# Substitutions in a nanobody against a Notoacmeibacter response regulatory domain-containing protein

Target, a response regulatory domain-containing protein from Notoacmeibacter: MNRCLVIDDAPVVRKVASRILSSEGMEVEVADSGSAALSIFSDMRPDIILLDDWLPDMRSVDFLQSLQSMTAGAMPMVFLMVVEVDPVPIMRAKRAGAEGWILKPFDRPLLMSAIEKNVEKAMRRRRRNAEKEEAAA

Starting nanobody, numbered sequentially along its chain: QVQLVESGGGLVQPGRSLRLSCAASGYISSLLYAAWYRQAPGKQRELVASISLFGKLTYADSVKGRFTISRDNGKNTVYLQMNSLKPEDTAVYYCNVGYGLYWGQGTQVTVSS

Folding the sequences together gives this model.
């Protein structure tokens, strides 16, 4: 029912994430590159994107900027997948539209918990932003 | 701005059915978590049913087998099918989305002979 796009050039990450999320009742598509992901996005319109920090064909920030343009600001929730917490690239991705981050590697309980926490935080942020825009108008 | 429009409540006789709907609009474009709560006069608000981010369904013991929660992400709507209604189901029913952040205004359900 809820749809997720997993973007990672590592086959094991795509397979593990896809298996976990599908078994939990999500519709899942996978992509091994930024350009493949943008093509899938136009048809699938996922609710959640798990985006690897490293893509073989573009920077994650470039992917986020393309997505922002394609959606005219109506972005899905994008969470960066990272192997370590480095505040500089994470902050840059957040400025480009990412809503949070998830540590790799993960198992089922870690992935499910991380997605739930990130979605809750993103919902709170989106509500606050909408309230500010309404007040400023 | 998120608006939740609840409908489908009313006065019904015991044993009848009602279907509640909660349509979300505004900037919220998905029902990643959705729930129905109810509050009878003089009682605390209680969870009736929820559907998790991953589609897991949870029901209060008092409604299991009688109530069914569902969602349609294409219509941005969550439903509560209430069958075999009893007088103790009388309450104001509230739609909740966004992990407790967004609440509907409530719809009255009254089950009375």
């Amino acid at each position: 029912m809820n749809r997720c796009l997993v973007i990672d050039d590592a086959p094991v990450v795509r397979k593990v994430a896809s298996r976990i999320l599908s078994s939990e009742g999500m519709e899942v598509e996978v992509a091994d590159s930024g350009s493949a992901a943008l093509s899938i996005f136009s048809d699938m319109r996922p609710d959640i994107i798990l985006l690897d920090d490293w893509l073989p064909d573009m920077r994650s920030v470039d992917f986020l900027q393309s997505l922002q343009s394609m959606t005219a600001g109506a972005m899905p929730m994008v969470f960066l997948m990272v192997v370590e917490v480095d505040p500089v690239p994470i902050m840059r991705a957040k400025r480009a539209g990412a809503e949070g981050w998830i540590l790799k590697p993960f198992d089922r309980p870690l992935l499910m918990s991380a997605i739930e926490k990130n979605v809750e935080k993103a919902m709170r942020r989106r509500r606050r932003n909408a309230e500010k825009e309404e007040a400023a108008a | 701005q998120v608006q939740l429009v609840e409908s489908g409540g009313g006065l019904v006789q015991p044993g009848r059915s009602l279907r509640l709907s909660c349509a979300a609009s505004g900037y919220i474009s998905s029902l990643l978590y959705a729930a129905w709560y109810r509050q009878a006069p003089g009682k605390q608000r209680e969870l009736v049913a929820s559907i998790s981010l991953f589609g897991k369904l949870t029901y209060a013991d008092s409604v299991k087998g009688r109530f069914t929660i569902s969602r349609d992400n294409g219509k941005n709507t969550v439903y509560l099918q209430m069958n075999s209604l009893k007088p103790e189901d009388t309450a104001v029913y509230y739609c909740n989305v966004g992990y407790g952040l967004y609440w509907g205004q409530g719809t009255q359900v009254t089950v009375s002979s």

All structures and binding outcomes here are computed predictions, not laboratory measurements.

## S30I+F54S

What does S30I+F54S do to the starting nanobody?

It brings a large predicted loss. In the parent sequence, F54 in CDR2 rests against target residues E24, M26, M112, I115 and E116, while S30 in CDR1 only grazes the target. The variant cannot be placed reliably. Taking a ring from this partly hydrophobic patch is a plausible cause, though neither substitution is tested alone.

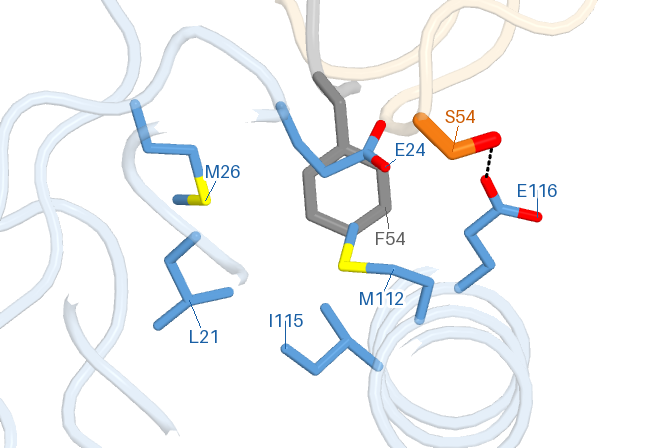
Binder F54S near target M26, M112 and I115, with the old side chain gray, the new one orange and target residues blue. Throughout, dashed lines are the polar contacts of just the one model drawn; the description keeps to bonds found in a majority of the models.

## L32F+L101G

How does L32F+L101G fare?

It is about level by the score, so the parent sequence stays. In CDR1, F32 keeps leucine's contacts with target N2, D47, M77 and V119 and adds I48 and M123. In CDR3, G101 gives up packing against target M123 and R124 and a backbone hydrogen bond to R127. The two effects may cancel.

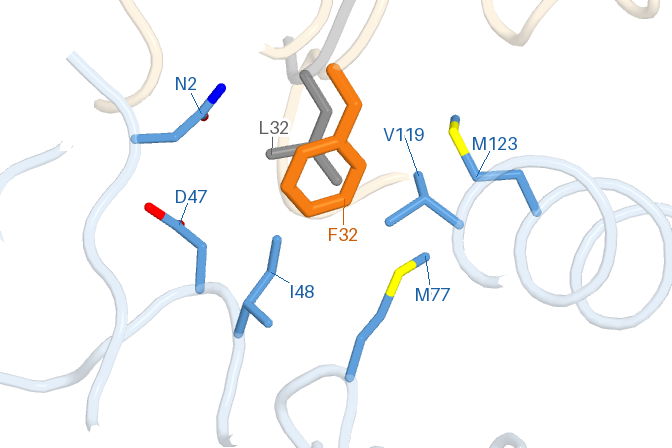
Binder L32F among target N2, D47, I48, M77, V119 and M123.

## L101W

What follows from L101W?

The variant is a poorer predicted binder. The parent's leucine lies against target M123 and R124, whereas with tryptophan no dependable arrangement emerges. The double ring may be too bulky for this stretch of helix.

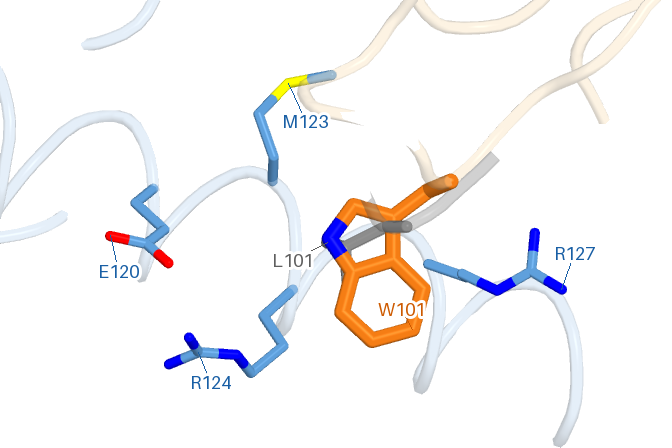
Binder L101W beside target E120, M123, R124 and R127.

## F54V

How does F54V compare with the parent sequence?

It is far inferior by the score, and its position on the target is uncertain. Valine is hydrophobic but short and branched, so it probably cannot cover target M26, M112 and I115 as phenylalanine does.

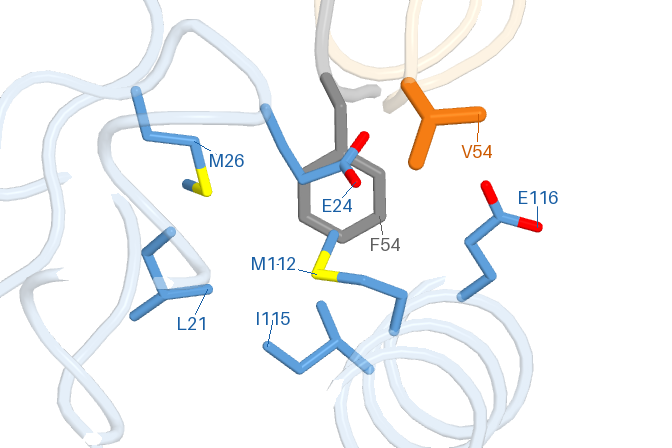
Binder F54V with target L21, M26, M112 and I115.

## G98N

What is the effect of G98N in CDR3?

It gives a predicted gain and becomes the parent sequence. Glycine hardly reaches target M123, while asparagine packs against it, plausibly filling a gap. Elsewhere, binder Y99 meets target M123, binder F54 reaches target L21, and binder S30 hydrogen-bonds to target D47, although binder Y27 and L53 lose some packing.

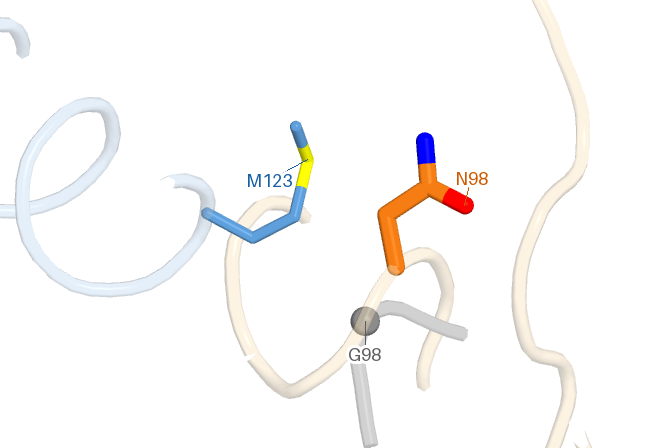
Binder G98N next to target M123.

## L32W+N98Y

Where does L32W+N98Y leave the design?

The result is a predicted loss. Binder L32 sits against target N2, M77 and V119, but W32 holds no consistent contact, and binder F54 loses target M26. Y98 still meets target M123, as asparagine does. Tryptophan may be too large for its site, but the tyrosine could share the blame.

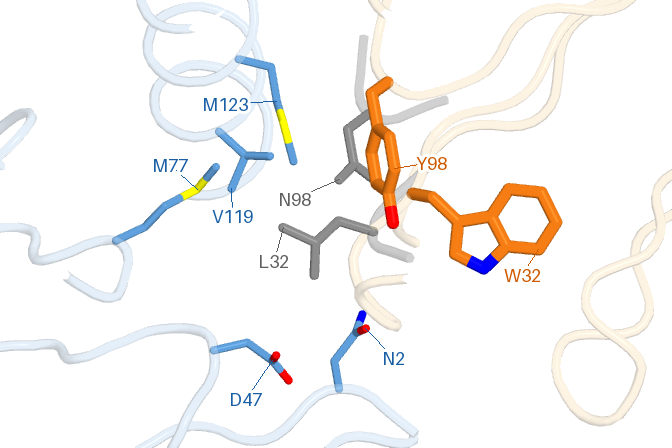
Binder L32W+N98Y with target N2, D47, M77, V119 and M123.

## L101T

What happens with L101T?

This variant is inferior by the score. Leucine in the current parent sequence leans on target R126 and R127, while threonine only brushes R127, and binder Y99 loses target V119. A short polar side chain seems to offer less surface to the arginines' long carbon stems.

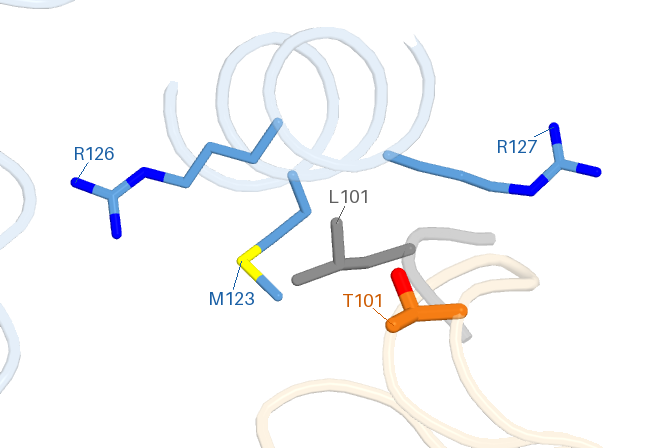
Binder L101T beside target M123, R126 and R127.

## L31I+Y99D

How does the design respond to L31I+Y99D?

It becomes a poorer predicted binder. Position 31 is marginal to the interface either way. Binder Y99 hydrogen-bonds to target E116 and covers V119, E120 and M123. Of these, D99 keeps only M123, adding a salt bridge and a backbone hydrogen bond to target R127. The new charge pair may not repay the lost aromatic surface, though L31I could also contribute.

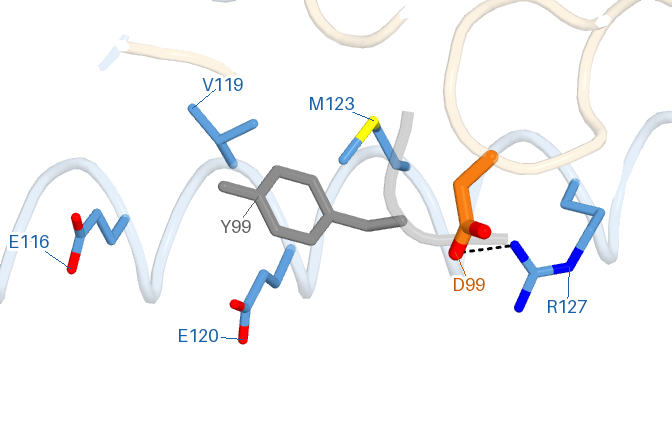
Binder Y99D with target E116, V119, E120, M123 and R127.

## L31Y+L32F

What comes of L31Y+L32F in CDR1?

The pair is superior by the score, and both substitutions join G98N in the parent sequence. F32 retains target N2, M77 and V119 and extends to D47, I48 and M123, while binder Y99 picks up target R124. Y31, like leucine, only skims target N2. The contacts suggest that phenylalanine fills this largely hydrophobic site more fully, but its share is not isolated.

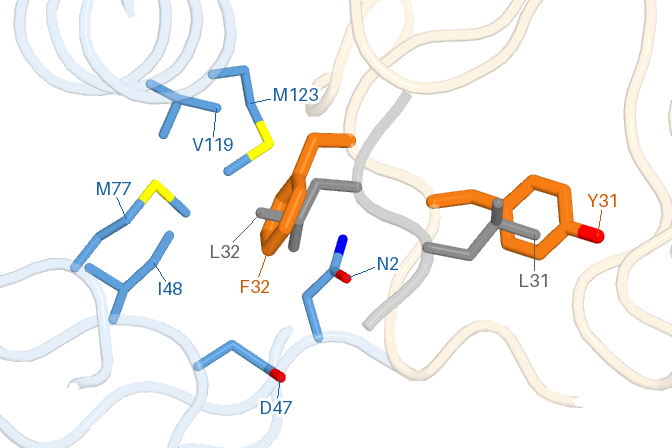
Binder L31Y+L32F with target N2, D47, I48, M77, V119 and M123.

## S29K+F54Y

How does S29K+F54Y turn out?

It is a far poorer predicted binder, with no trustworthy placement on the target. The parent's S29 is barely in reach of target D47, whereas F54 nestles among target L21, E24, M26, M112, I115 and E116. Burying a tyrosine hydroxyl there may be costly, although the lysine cannot be ruled out.

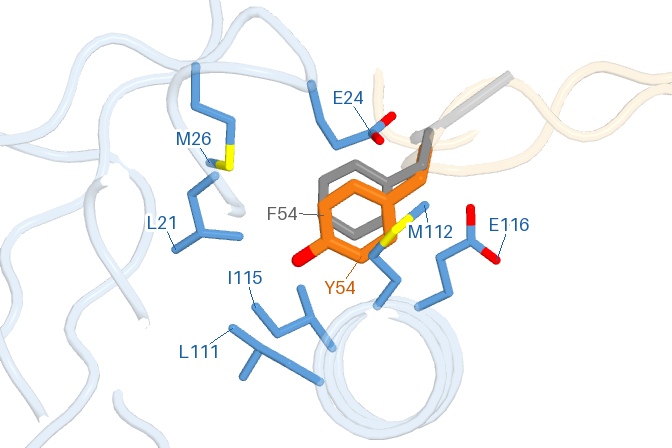
Binder F54Y, with the variant laid onto the earlier design's pose, near target L21, M26, L111, M112 and I115.

## G100S+L101K

What does G100S+L101K change?

It causes a large predicted loss. Binder position 100 loses its faint contact with target R127, and K101 trades leucine's packing on R127 for a salt bridge to target E134. Binder Y31 gains a backbone hydrogen bond to target N2. Drawing CDR3 away from R127 may be the cost, or the loop may need glycine's flexibility.

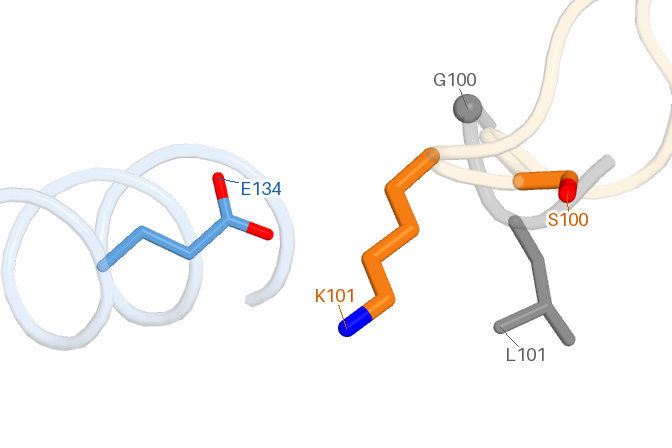
Binder G100S+L101K near target E134, with the old binder laid onto the new pose.

## S52D+N98Q

Where does S52D+N98Q stand against the parent sequence?

It is far inferior by the score. In the parent, S52 in CDR2 hydrogen-bonds to target E116 and N98 touches target M123, but the variant has no reliable modelled position. Aspartate would be expected to repel E116, and the longer glutamine might crowd M123. Either or both could be responsible.

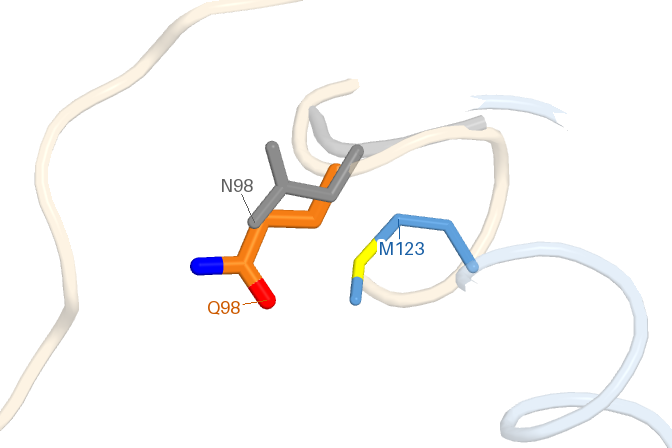
Binder N98Q beside target M123, with the variant laid onto the earlier design's pose.

## S29N

What does S29N do in CDR1?

Predicted binding is essentially unchanged, and the substitution is not kept. Asparagine forms a hydrogen bond to target D47, which serine only grazes. Such a bond may gain little over the bonds to water that it replaces.

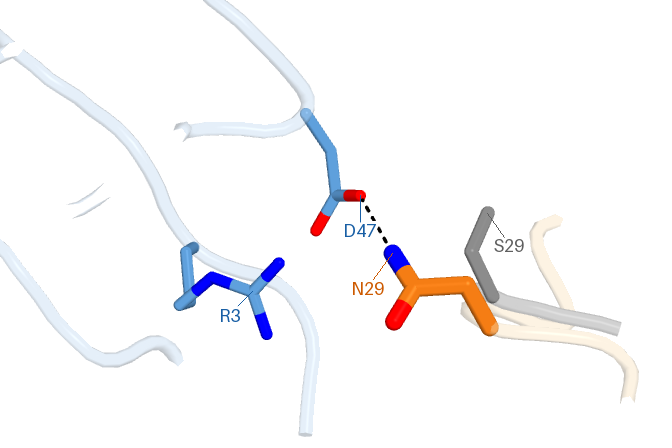
Binder S29N near target R3 and D47.

## K56R

How does K56R in CDR2 perform?

It roughly ties with the parent sequence by the score, so lysine stays. Both positively charged side chains make only glancing contact with target E116, which suggests that the exchange matters little to the interface.

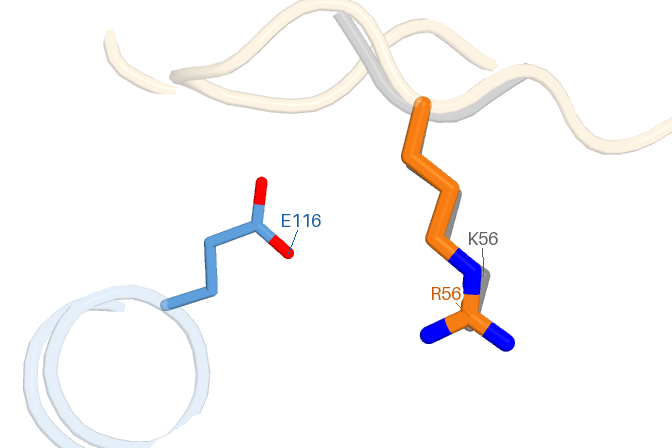
Binder K56R near target E116.

## S30G+L101Y

What is the result of S30G+L101Y?

The variant is a better predicted binder, and both substitutions are carried forward. Where leucine meets only target R127, Y101 spreads across M123, R126 and R127, whose long side chains plausibly suit a flat ring. Binder S30's hydrogen bonds to target N2 and D47 give way to backbone bonds, from G30 to D47 and from Y31 to N2. Neither substitution can be credited alone.

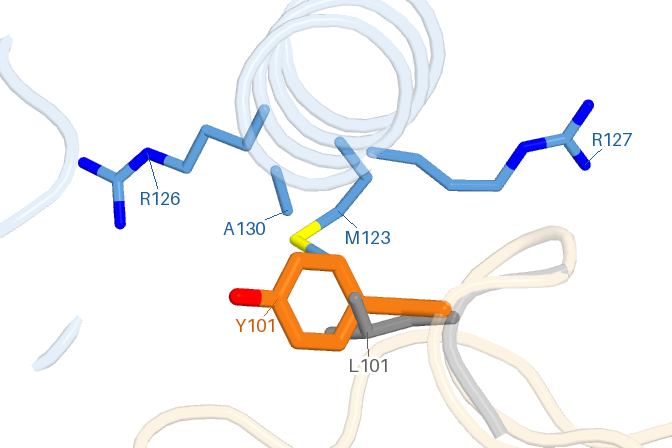
Binder L101Y with target M123, R126, R127 and A130.

## S52T

What effect does S52T have?

There is no clear predicted gain or loss, and serine is retained. Threonine makes the same hydrogen bond to target E116, so the shared hydroxyl is probably what counts.

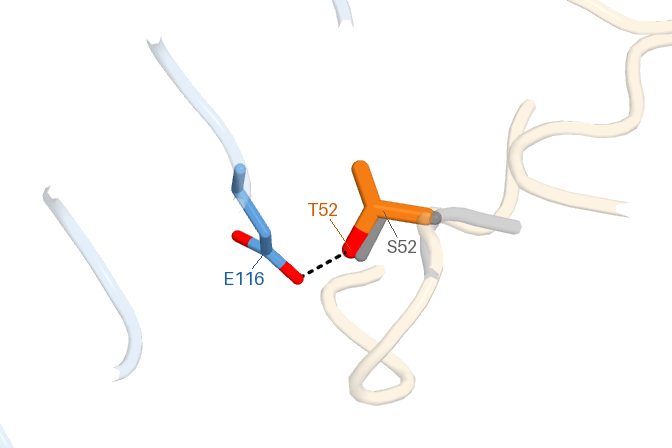
Binder S52T beside target E116.

## S30G+L31Y+L32F+G98N+L101Y

Which design comes out best overall?

The nanobody carrying S30G+L31Y+L32F+G98N+L101Y is a far better predicted binder than the starting one, and its interface is modelled with confidence.

Final sequence: QVQLVESGGGLVQPGRSLRLSCAASGYISGYFYAAWYRQAPGKQRELVASISLFGKLTYADSVKGRFTISRDNGKNTVYLQMNSLKPEDTAVYYCNVNYGYYWGQGTQVTVSS

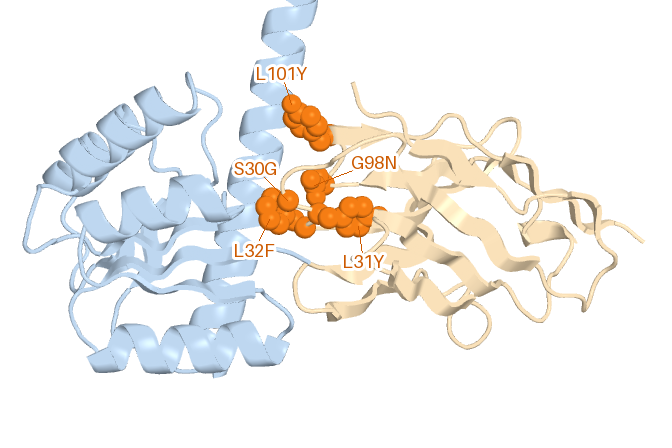
The whole final complex, with the target pale blue, the binder pale orange and side chains that differ from the start as orange spheres.

What does this target want from a binder?

The predictions favor two phenylalanine anchors. Binder F54 occupies the patch formed by target L21, M26, M112 and I115, and binder F32 lies against target I48, M77, V119 and M123. In CDR3, they favor a modest side chain at 98, here asparagine, and tyrosines at 99 and 101 along the target helix from E120 to R127. Polar contacts complete the interface, with a hydroxyl at binder position 52 for target E116 and CDR1 backbone bonds to target N2 and D47.

The predictions disfavor every variant that replaces binder F54, as well as tryptophan or threonine at 101. Variants with tryptophan at 32, aspartate at 52, or tyrosine or glutamine at 98 also lose ground, though these are only seen in pairs. Both variants that trade CDR3 packing for a salt bridge are poorer predicted binders, so close-fitting nonpolar contact appears to be worth more here than added charge.